Student: The target is the Gam-like protein of Leptospira interrogans, possibly just one domain: MFGNVDTVRERFALSEKQLDEISKINEKHKKEHLKWLQKISPIEIKLEGLLMEPNVDLVKIRKLLVEIGKYSAEIRINQISHRLAIEKVLTQDQKSKIKEQRPESKFPVNLFSPERIILPIQGILH

The starting nanobody is: QVQLVESGGGVVQTGDSLMLSCTVSGHISDNLVNGWFRQTPRKQREFVAAISWGDDTAIYGNSVKGRFTVSRDNAKNMVYLRMNSLKPEDTAVYFCAVPEVLAFRVVDEEGYDYWGQGTQVTVSS

A model of the two together, with the target as the first chain:
């Protein structure tokens, strides 16, 4: 879990220089993530408005969901770019340890993809 | 980290107008939506309004639509609720709320993580 720098440092034996570089990479990708969320937020509000109508218009809802999907794709591209940038900082030995421990150690990408953002209509299905 | 303080409540007469304010402080870069809710002694918190920081897109609960307006001032980090044509039914504690990240259901209280202490609005007949 790259959100806790001390835990990651111990698990993968990161140098101080690597930790500094990773911190800068995380900051850059967090800002990009926020940019795309700011595009999605007003669309989510419009979607909620349509869902509050007595007769729910699925044609309009579909159009809004397609637009959200466009920005969600940019979030996923940013997540992939983030992972690749982190991998460039790591040694081959460190990369090998991460691949062996994937179920237990997540790349920092997971810290930027809360379920609330990716599934904006999840509450409706329940 | 994120703190919200509501103000502007009070006792008013039917037909009056009132403006509530919410000051948002703390770690601000992740606040994409501000919501307003209200609570009467009788029941659950009722959704009142929400506004997007992105382009000020707003949505209102059916009971206040046309009478209430939500707005914000980015420079002051403040959110406002202008309440016109107040009725005794509007009597409640009003809460400002923000999610930690983007709320998936802006009309539901479960979509919000940080809440203010509330400000009382009492509308006399």
């Amino acid at each position: 879990m790259f959100g806790n720098v001390d835990t990651v440092r111990e698990r993968f034996a990161l140098s101080e220089k690597q930790l500094d570089e990773i911190s800068k990479i995380n900051e850059k990708h967090k800002k990009e993530h926020l940019k795309w969320l700011q595009k999605i937020s007003p669309i989510e509000i419009k979607l909620e408005g349509l869902l509050m109508e007595p007769n729910v218009d699925l044609v309009k809802i579909r159009k809004l969901l397609v637009e959200i999907g466009k920005y969600s794709a940019e979030i996923r591209i940013n997540q992939i770019s983030h992972r690749l940038a982190i991998e460039k900082v790591l040694t081959q030995d460190q990369k090998s340890k991460i691949k062996e421990q994937r179920p237990e150690s997540k790349f920092p990408v997971n810290l930027f993809s809360p379920e609330r953002i990716i599934l904006p209509i999840q509450g409706i299905l329940h | 980290q994120v703190q919200l303080v509501e103000s502007g409540g009070g006792v008013v007469q039917t037909g009056d107008s009132l403006m509530l304010s919410c000051t948002v402080s703390g770690h601000i870069s992740d606040n994409l939506v501000n919501g307003w809710f209200r609570q009467t002694p009788r029941k659950q918190r009722e959704f009142v309004a929400a506004i997007s920081w992105g382009d000020d897109t707003a949505i209102y609960g059916n009971s206040v639509k046309g009478r209430f307006t939500v707005s914000r001032d980015n420079a002051k980090n403040m959110v406002y609720l202008r309440m016109n044509s107040l009725k005794p039914e509007d009597t409640a504690v009003y809460f400002c709320a923000v999610p930690e990240v983007l709320a998936f259901r802006v009309v539901d209280e479960e979509g919000y993580d940080y809440w203010g202490q509330g400000t009382q609005v009492t509308v006399s007949s």

How does it sit?

Tutor: It has no reliable pose on the target. All structures here, and all gains, losses and ties, are computed rather than measured. Numbering runs sequentially along each chain, not by an antibody scheme, and swaps always refer to the binder.

Student: What does A103P in CDR3 do?

Tutor: The predicted effect is neutral. Proline restricts the backbone, but the binder still finds no settled position.

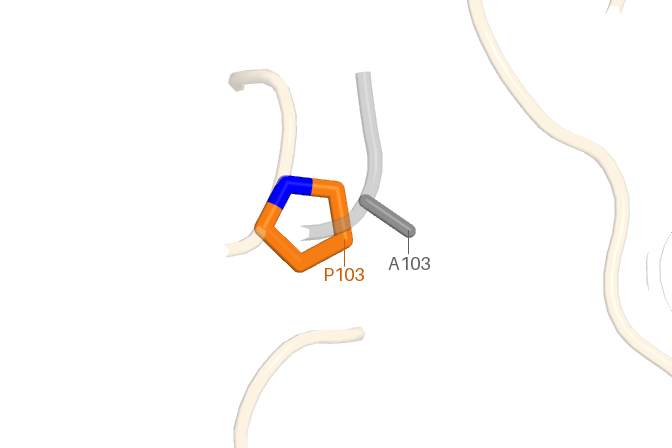
A103P, with no target residue near enough to draw; close-ups show old side chains in gray, new ones in orange and target residues in blue. Dashes in these pictures mark polar contacts in a single prediction; the text goes by what most predictions agree on, which may be fewer bonds.

Student: And G54S+L102Y+V106I?

Tutor: It comes out about level in the prediction. Extra bulk in CDR2 and CDR3 leaves the pose uncertain.

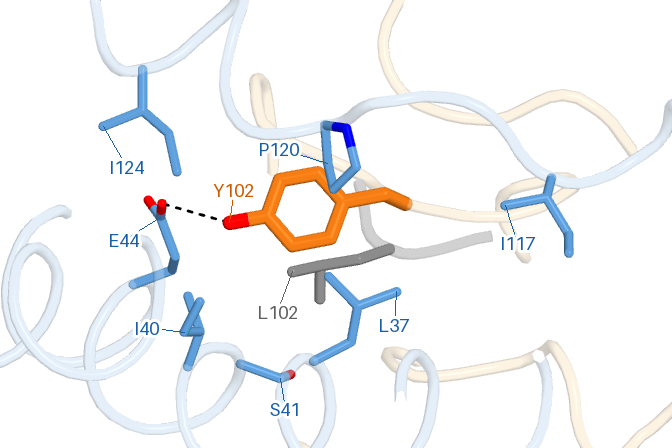
L102Y with target residues including L37, I40, S41 and E44.

Student: What about I51W+F104T+G111S?

Tutor: It scores below the parent sequence. CDR2 gains an aromatic ring and CDR3 loses one, but no trustworthy contacts explain the drop.

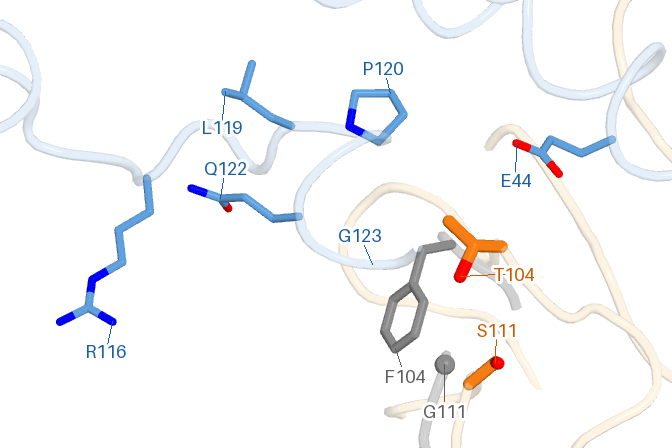
F104T and G111S with target residues including E44, R116 and P120.

Student: How does L32F+A50L+D55R fare?

Tutor: Predicted affinity decreases. Two side chains grow and a CDR2 charge reverses, with the placement still unresolved.

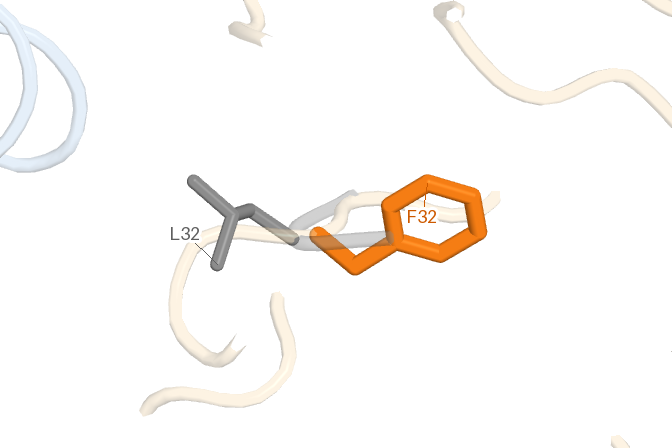
L32F, with the old binder overlaid on the new pose and no target residue within drawing range.

Student: Then D30S+S52D+L102Y+F104Y?

Tutor: The predicted effect is negative. An acid leaves CDR1, another enters CDR2, and CDR3 gains tyrosines, but no dependable pose shows what matters.

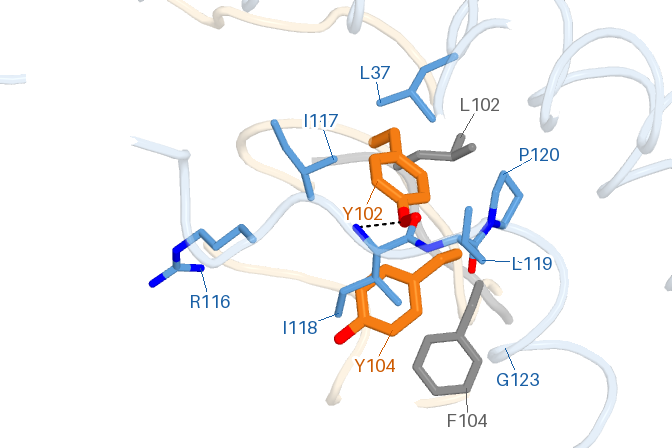
L102Y and F104Y with target residues including L37, R116 and P120.

Student: And D30Q+L32D+L102N+V106I?

Tutor: It comes out behind in the prediction. Two leucines turn polar, though without a clear pose I cannot blame them. The starting design remains the parent sequence.

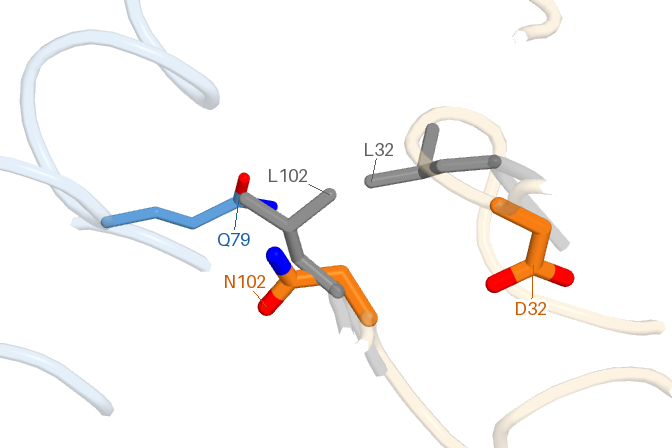
L102N and L32D with target Q79, the old binder overlaid on the new pose.

Student: What happens with D30S+G54S+V106I+V107I?

Tutor: The modelled interaction gets stronger, and a pose emerges on a helical stretch of the target. In CDR2, S54 rests against target Q38 and hydrogen-bonds to its backbone. In CDR3, I106 packs against target E44, I45 and E48, while I107 grazes target E48 and M52. S30 only brushes target L34.

Isoleucine's extra carbon may help cover target I45 and the glutamates' nonpolar stems. No single swap can take the credit, and all four carry forward.

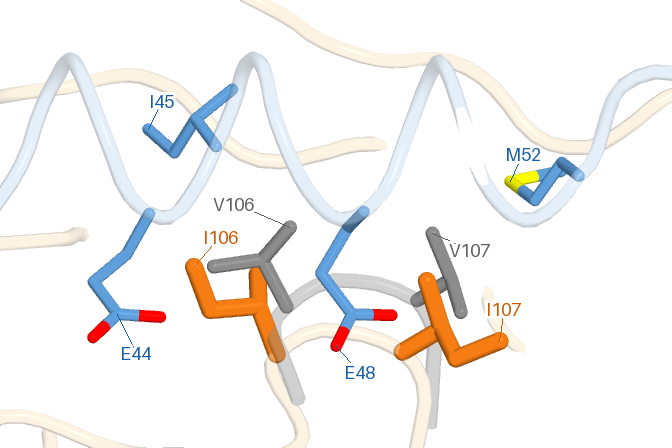
V106I and V107I with target E44, I45, E48 and M52.

Student: What does S52A do alone?

Tutor: Predicted affinity increases, so it stays. In CDR2, serine hydrogen-bonds to target S41 and touches target P42, whereas alanine keeps only the proline contact. A small nonpolar group probably suits that ring better: a hydroxyl must give up water on burial, and a hydrogen bond does not always repay the cost.

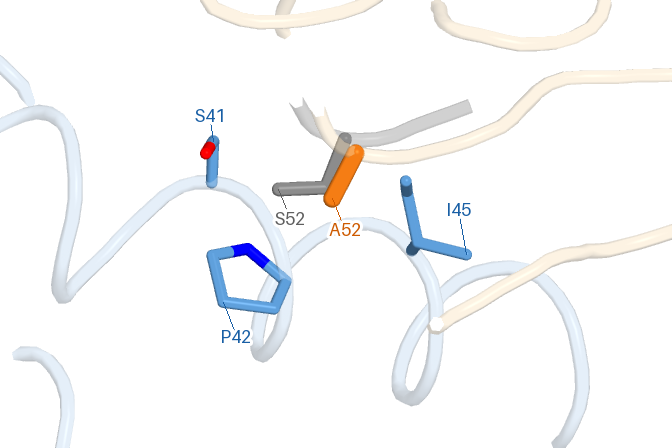
S52A with target S41, P42 and I45.

Student: And N31V+A103P+F104T?

Tutor: It scores above the parent sequence and replaces it. In CDR1, N31 only skims target Q38, while V31 hydrogen-bonds to it through the backbone. Position 103 has no lasting contact either way. F104 lies against target G123, whereas T104 just reaches target E48.

Binder R105 now packs against target E48 and forms a salt bridge with it. I106 gains a backbone hydrogen bond there but leaves target E44. The benefit may come from CDR3 resettling.

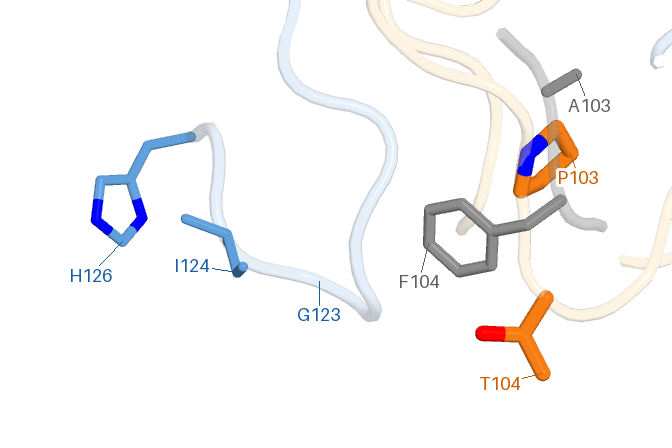
F104T and A103P with target G123, I124 and H126.

Student: How about V33D+S54T+L102K+I107L?

Tutor: The predicted effect is strongly negative. V33 packs on target I45, whereas D33 hydrogen-bonds to target S41. T54 still touches target Q38 but loses the hydrogen bond. L102 covers target I40 and S41, while K102 holds no stable contact, and position 107 shifts from target E48 to M52.

I106 regains target E44, but the V31 hydrogen bond and R105 salt bridge disappear. Replacing nonpolar packing with charges is a plausible cause.

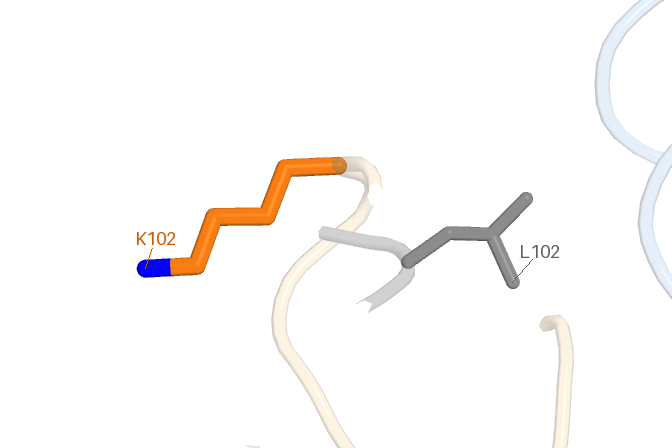
L102K, with the old binder overlaid on the new pose and no target residue near enough to draw.

Student: What about T57K+E100R+V101Q+L102Y?

Tutor: The modelled interaction gets much weaker. K57 keeps threonine's contacts with target P42, I45 and K46, position 100 stays unengaged, and position 101 still touches target I118. Y102 extends leucine's reach to target L37, E44 and P120, hydrogen-bonding to E44. T104 picks up target Q122, and I106 target E44.

However, the V31 hydrogen bond and R105 salt bridge are lost, and K57 brings positive charge beside target K46. Either could contribute, but the round isolates no cause.

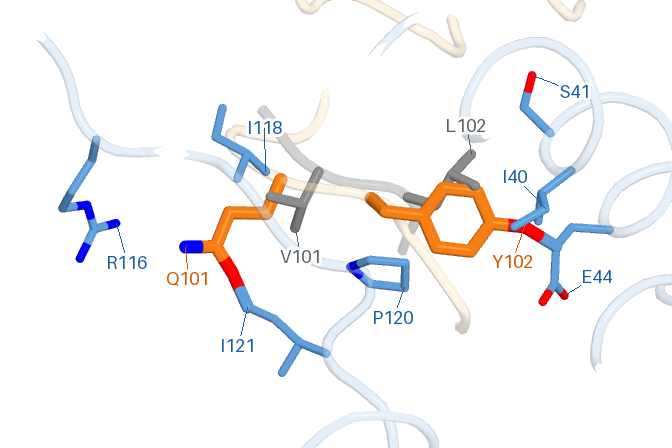
L102Y and V101Q with target residues including I40, S41, E44 and I118.

Student: And N34V+D56G+V101G+L102Y?

Tutor: It comes out ahead in the prediction, and all four swaps stay. Binder positions 34 and 56 make no persistent contact before or after, and G101 gives up target I118. Where leucine touches target I40 and S41, Y102 packs against L37, I40 and E44 and hydrogen-bonds to E44. Tyrosine plausibly suits this mix of nonpolar surface and acid, though the previous round shows it guarantees nothing.

P103 now meets target S41, and I106 returns to target E44. The R105 salt bridge and I106 backbone bond to target E48 both go, so neither seems essential.

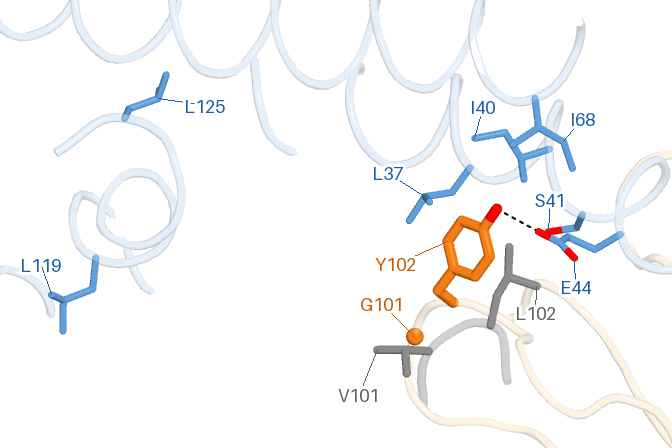
L102Y and V101G with target residues including L37, I40, S41 and E44.

Student: What does L32F+S54K+Y102P+I106R do?

Tutor: Predicted affinity decreases sharply. F32 adds target L34 to leucine's contacts with L37 and Q38. But K54 loses the hydrogen bond to target Q38 and sits near the like charge of target K39. P102 keeps only target L37, and R106 has no steady partner. These losses apparently outweigh a new salt bridge from binder R105 to target E44.

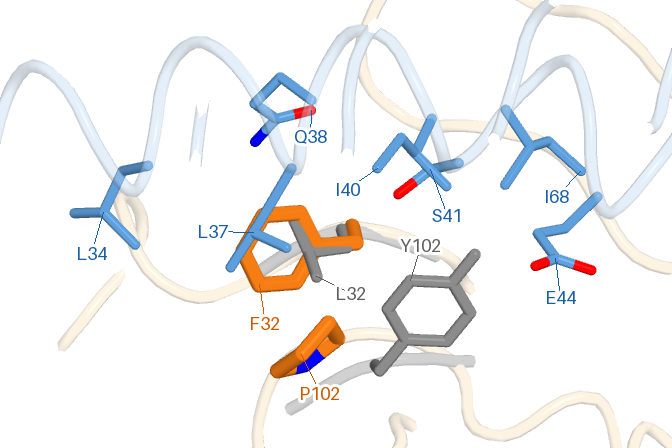
L32F and Y102P with target residues including L34, L37, Q38 and E44.

Student: And A58T in CDR2?

Tutor: The modelled interaction is essentially unchanged, so the parent sequence stays. Both side chains merely graze target I45, and binder I59 gains target M52 without clear benefit.

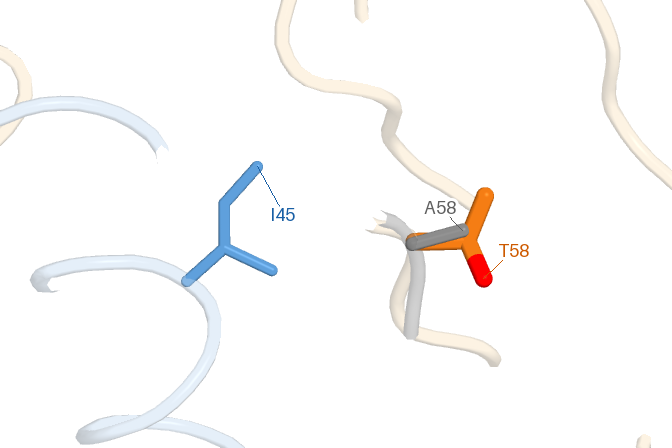
A58T with target I45.

Student: What about I106Y?

Tutor: It scores below the parent sequence. Tyrosine keeps target E44 and I45 but loses E48. Binder P103 also leaves target S41, although Y102 gains target P120. The larger, flat ring probably fits less well than branched isoleucine.

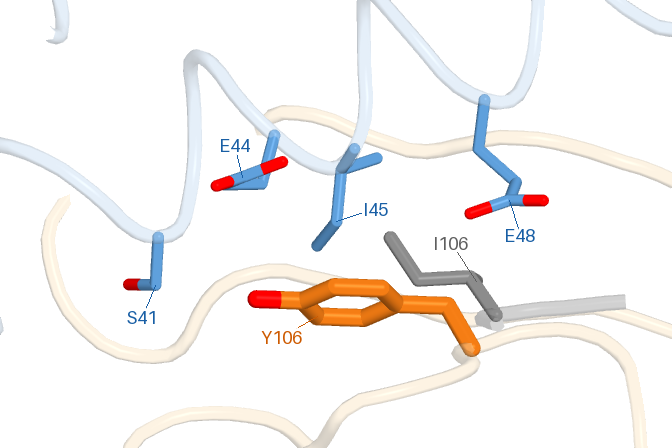
I106Y with target S41, E44, I45 and E48.

Student: And V33L+A52Q+I59N+I106K?

Tutor: It comes out far behind in the prediction, and the pose becomes unreliable. In the parent sequence, V33, I59 and I106 all touch target I45, and A52 touches target P42. Making three of them polar or charged probably undermines that nonpolar cluster.

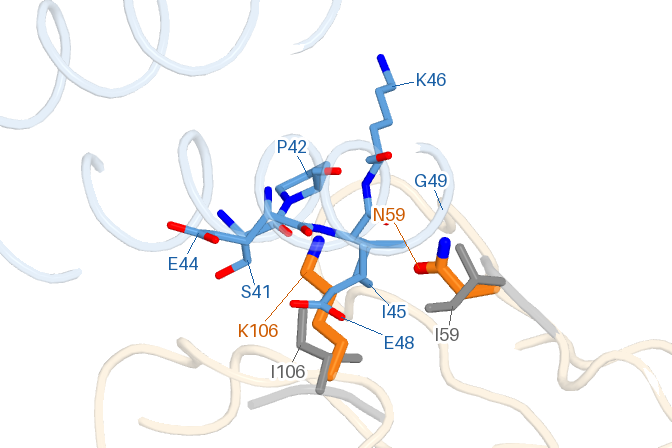
I106K and I59N with target residues including E44, I45 and E48, the variant overlaid on the earlier design's pose.

Student: Which design is best overall?

Tutor: The one from round twelve, carrying D30S+N31V+N34V+S52A+G54S+D56G+V101G+L102Y+A103P+F104T+V106I+V107I. It scores far above the start, with moderate confidence in its predicted interface.

Its sequence is: QVQLVESGGGVVQTGDSLMLSCTVSGHISSVLVVGWFRQTPRKQREFVAAIAWSDGTAIYGNSVKGRFTVSRDNAKNMVYLRMNSLKPEDTAVYFCAVPEGYPTRIIDEEGYDYWGQGTQVTVSS

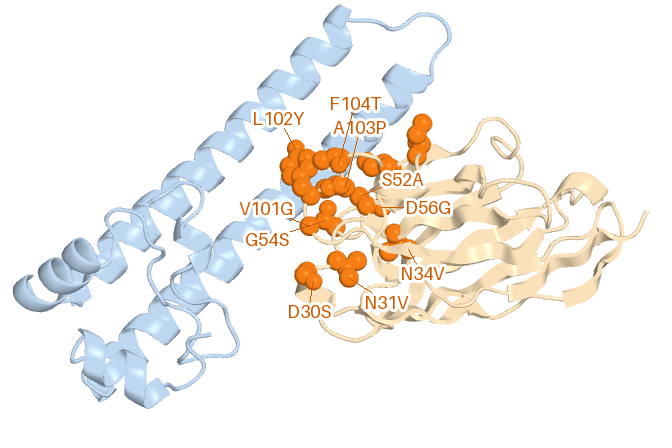
The final complex, with the target pale blue, the binder pale orange and side chains that differ from the start as orange spheres.

Student: So what does this target want from a binder?

Tutor: The predictions favor nonpolar cover along its helical surface. Binder V33, I59 and I106 gather around target I45, with T57 alongside, while L32 meets target L37 and I107 meets target M52. They favor small alanine at 52 against target P42, serine at 54 bonding to the backbone of target Q38, and tyrosine at 102 spanning target L37, I40 and E44. The backbone of V31 also holds target Q38.

They disfavor tyrosine at 106 and, less certainly, charges at 33, 102 or 106, or lysine at 54 or 57 beside the target's own lysines. Only the preferences at 52 and for isoleucine over tyrosine at 106 rest on single swaps; the rest are inferred from contacts and grouped swaps.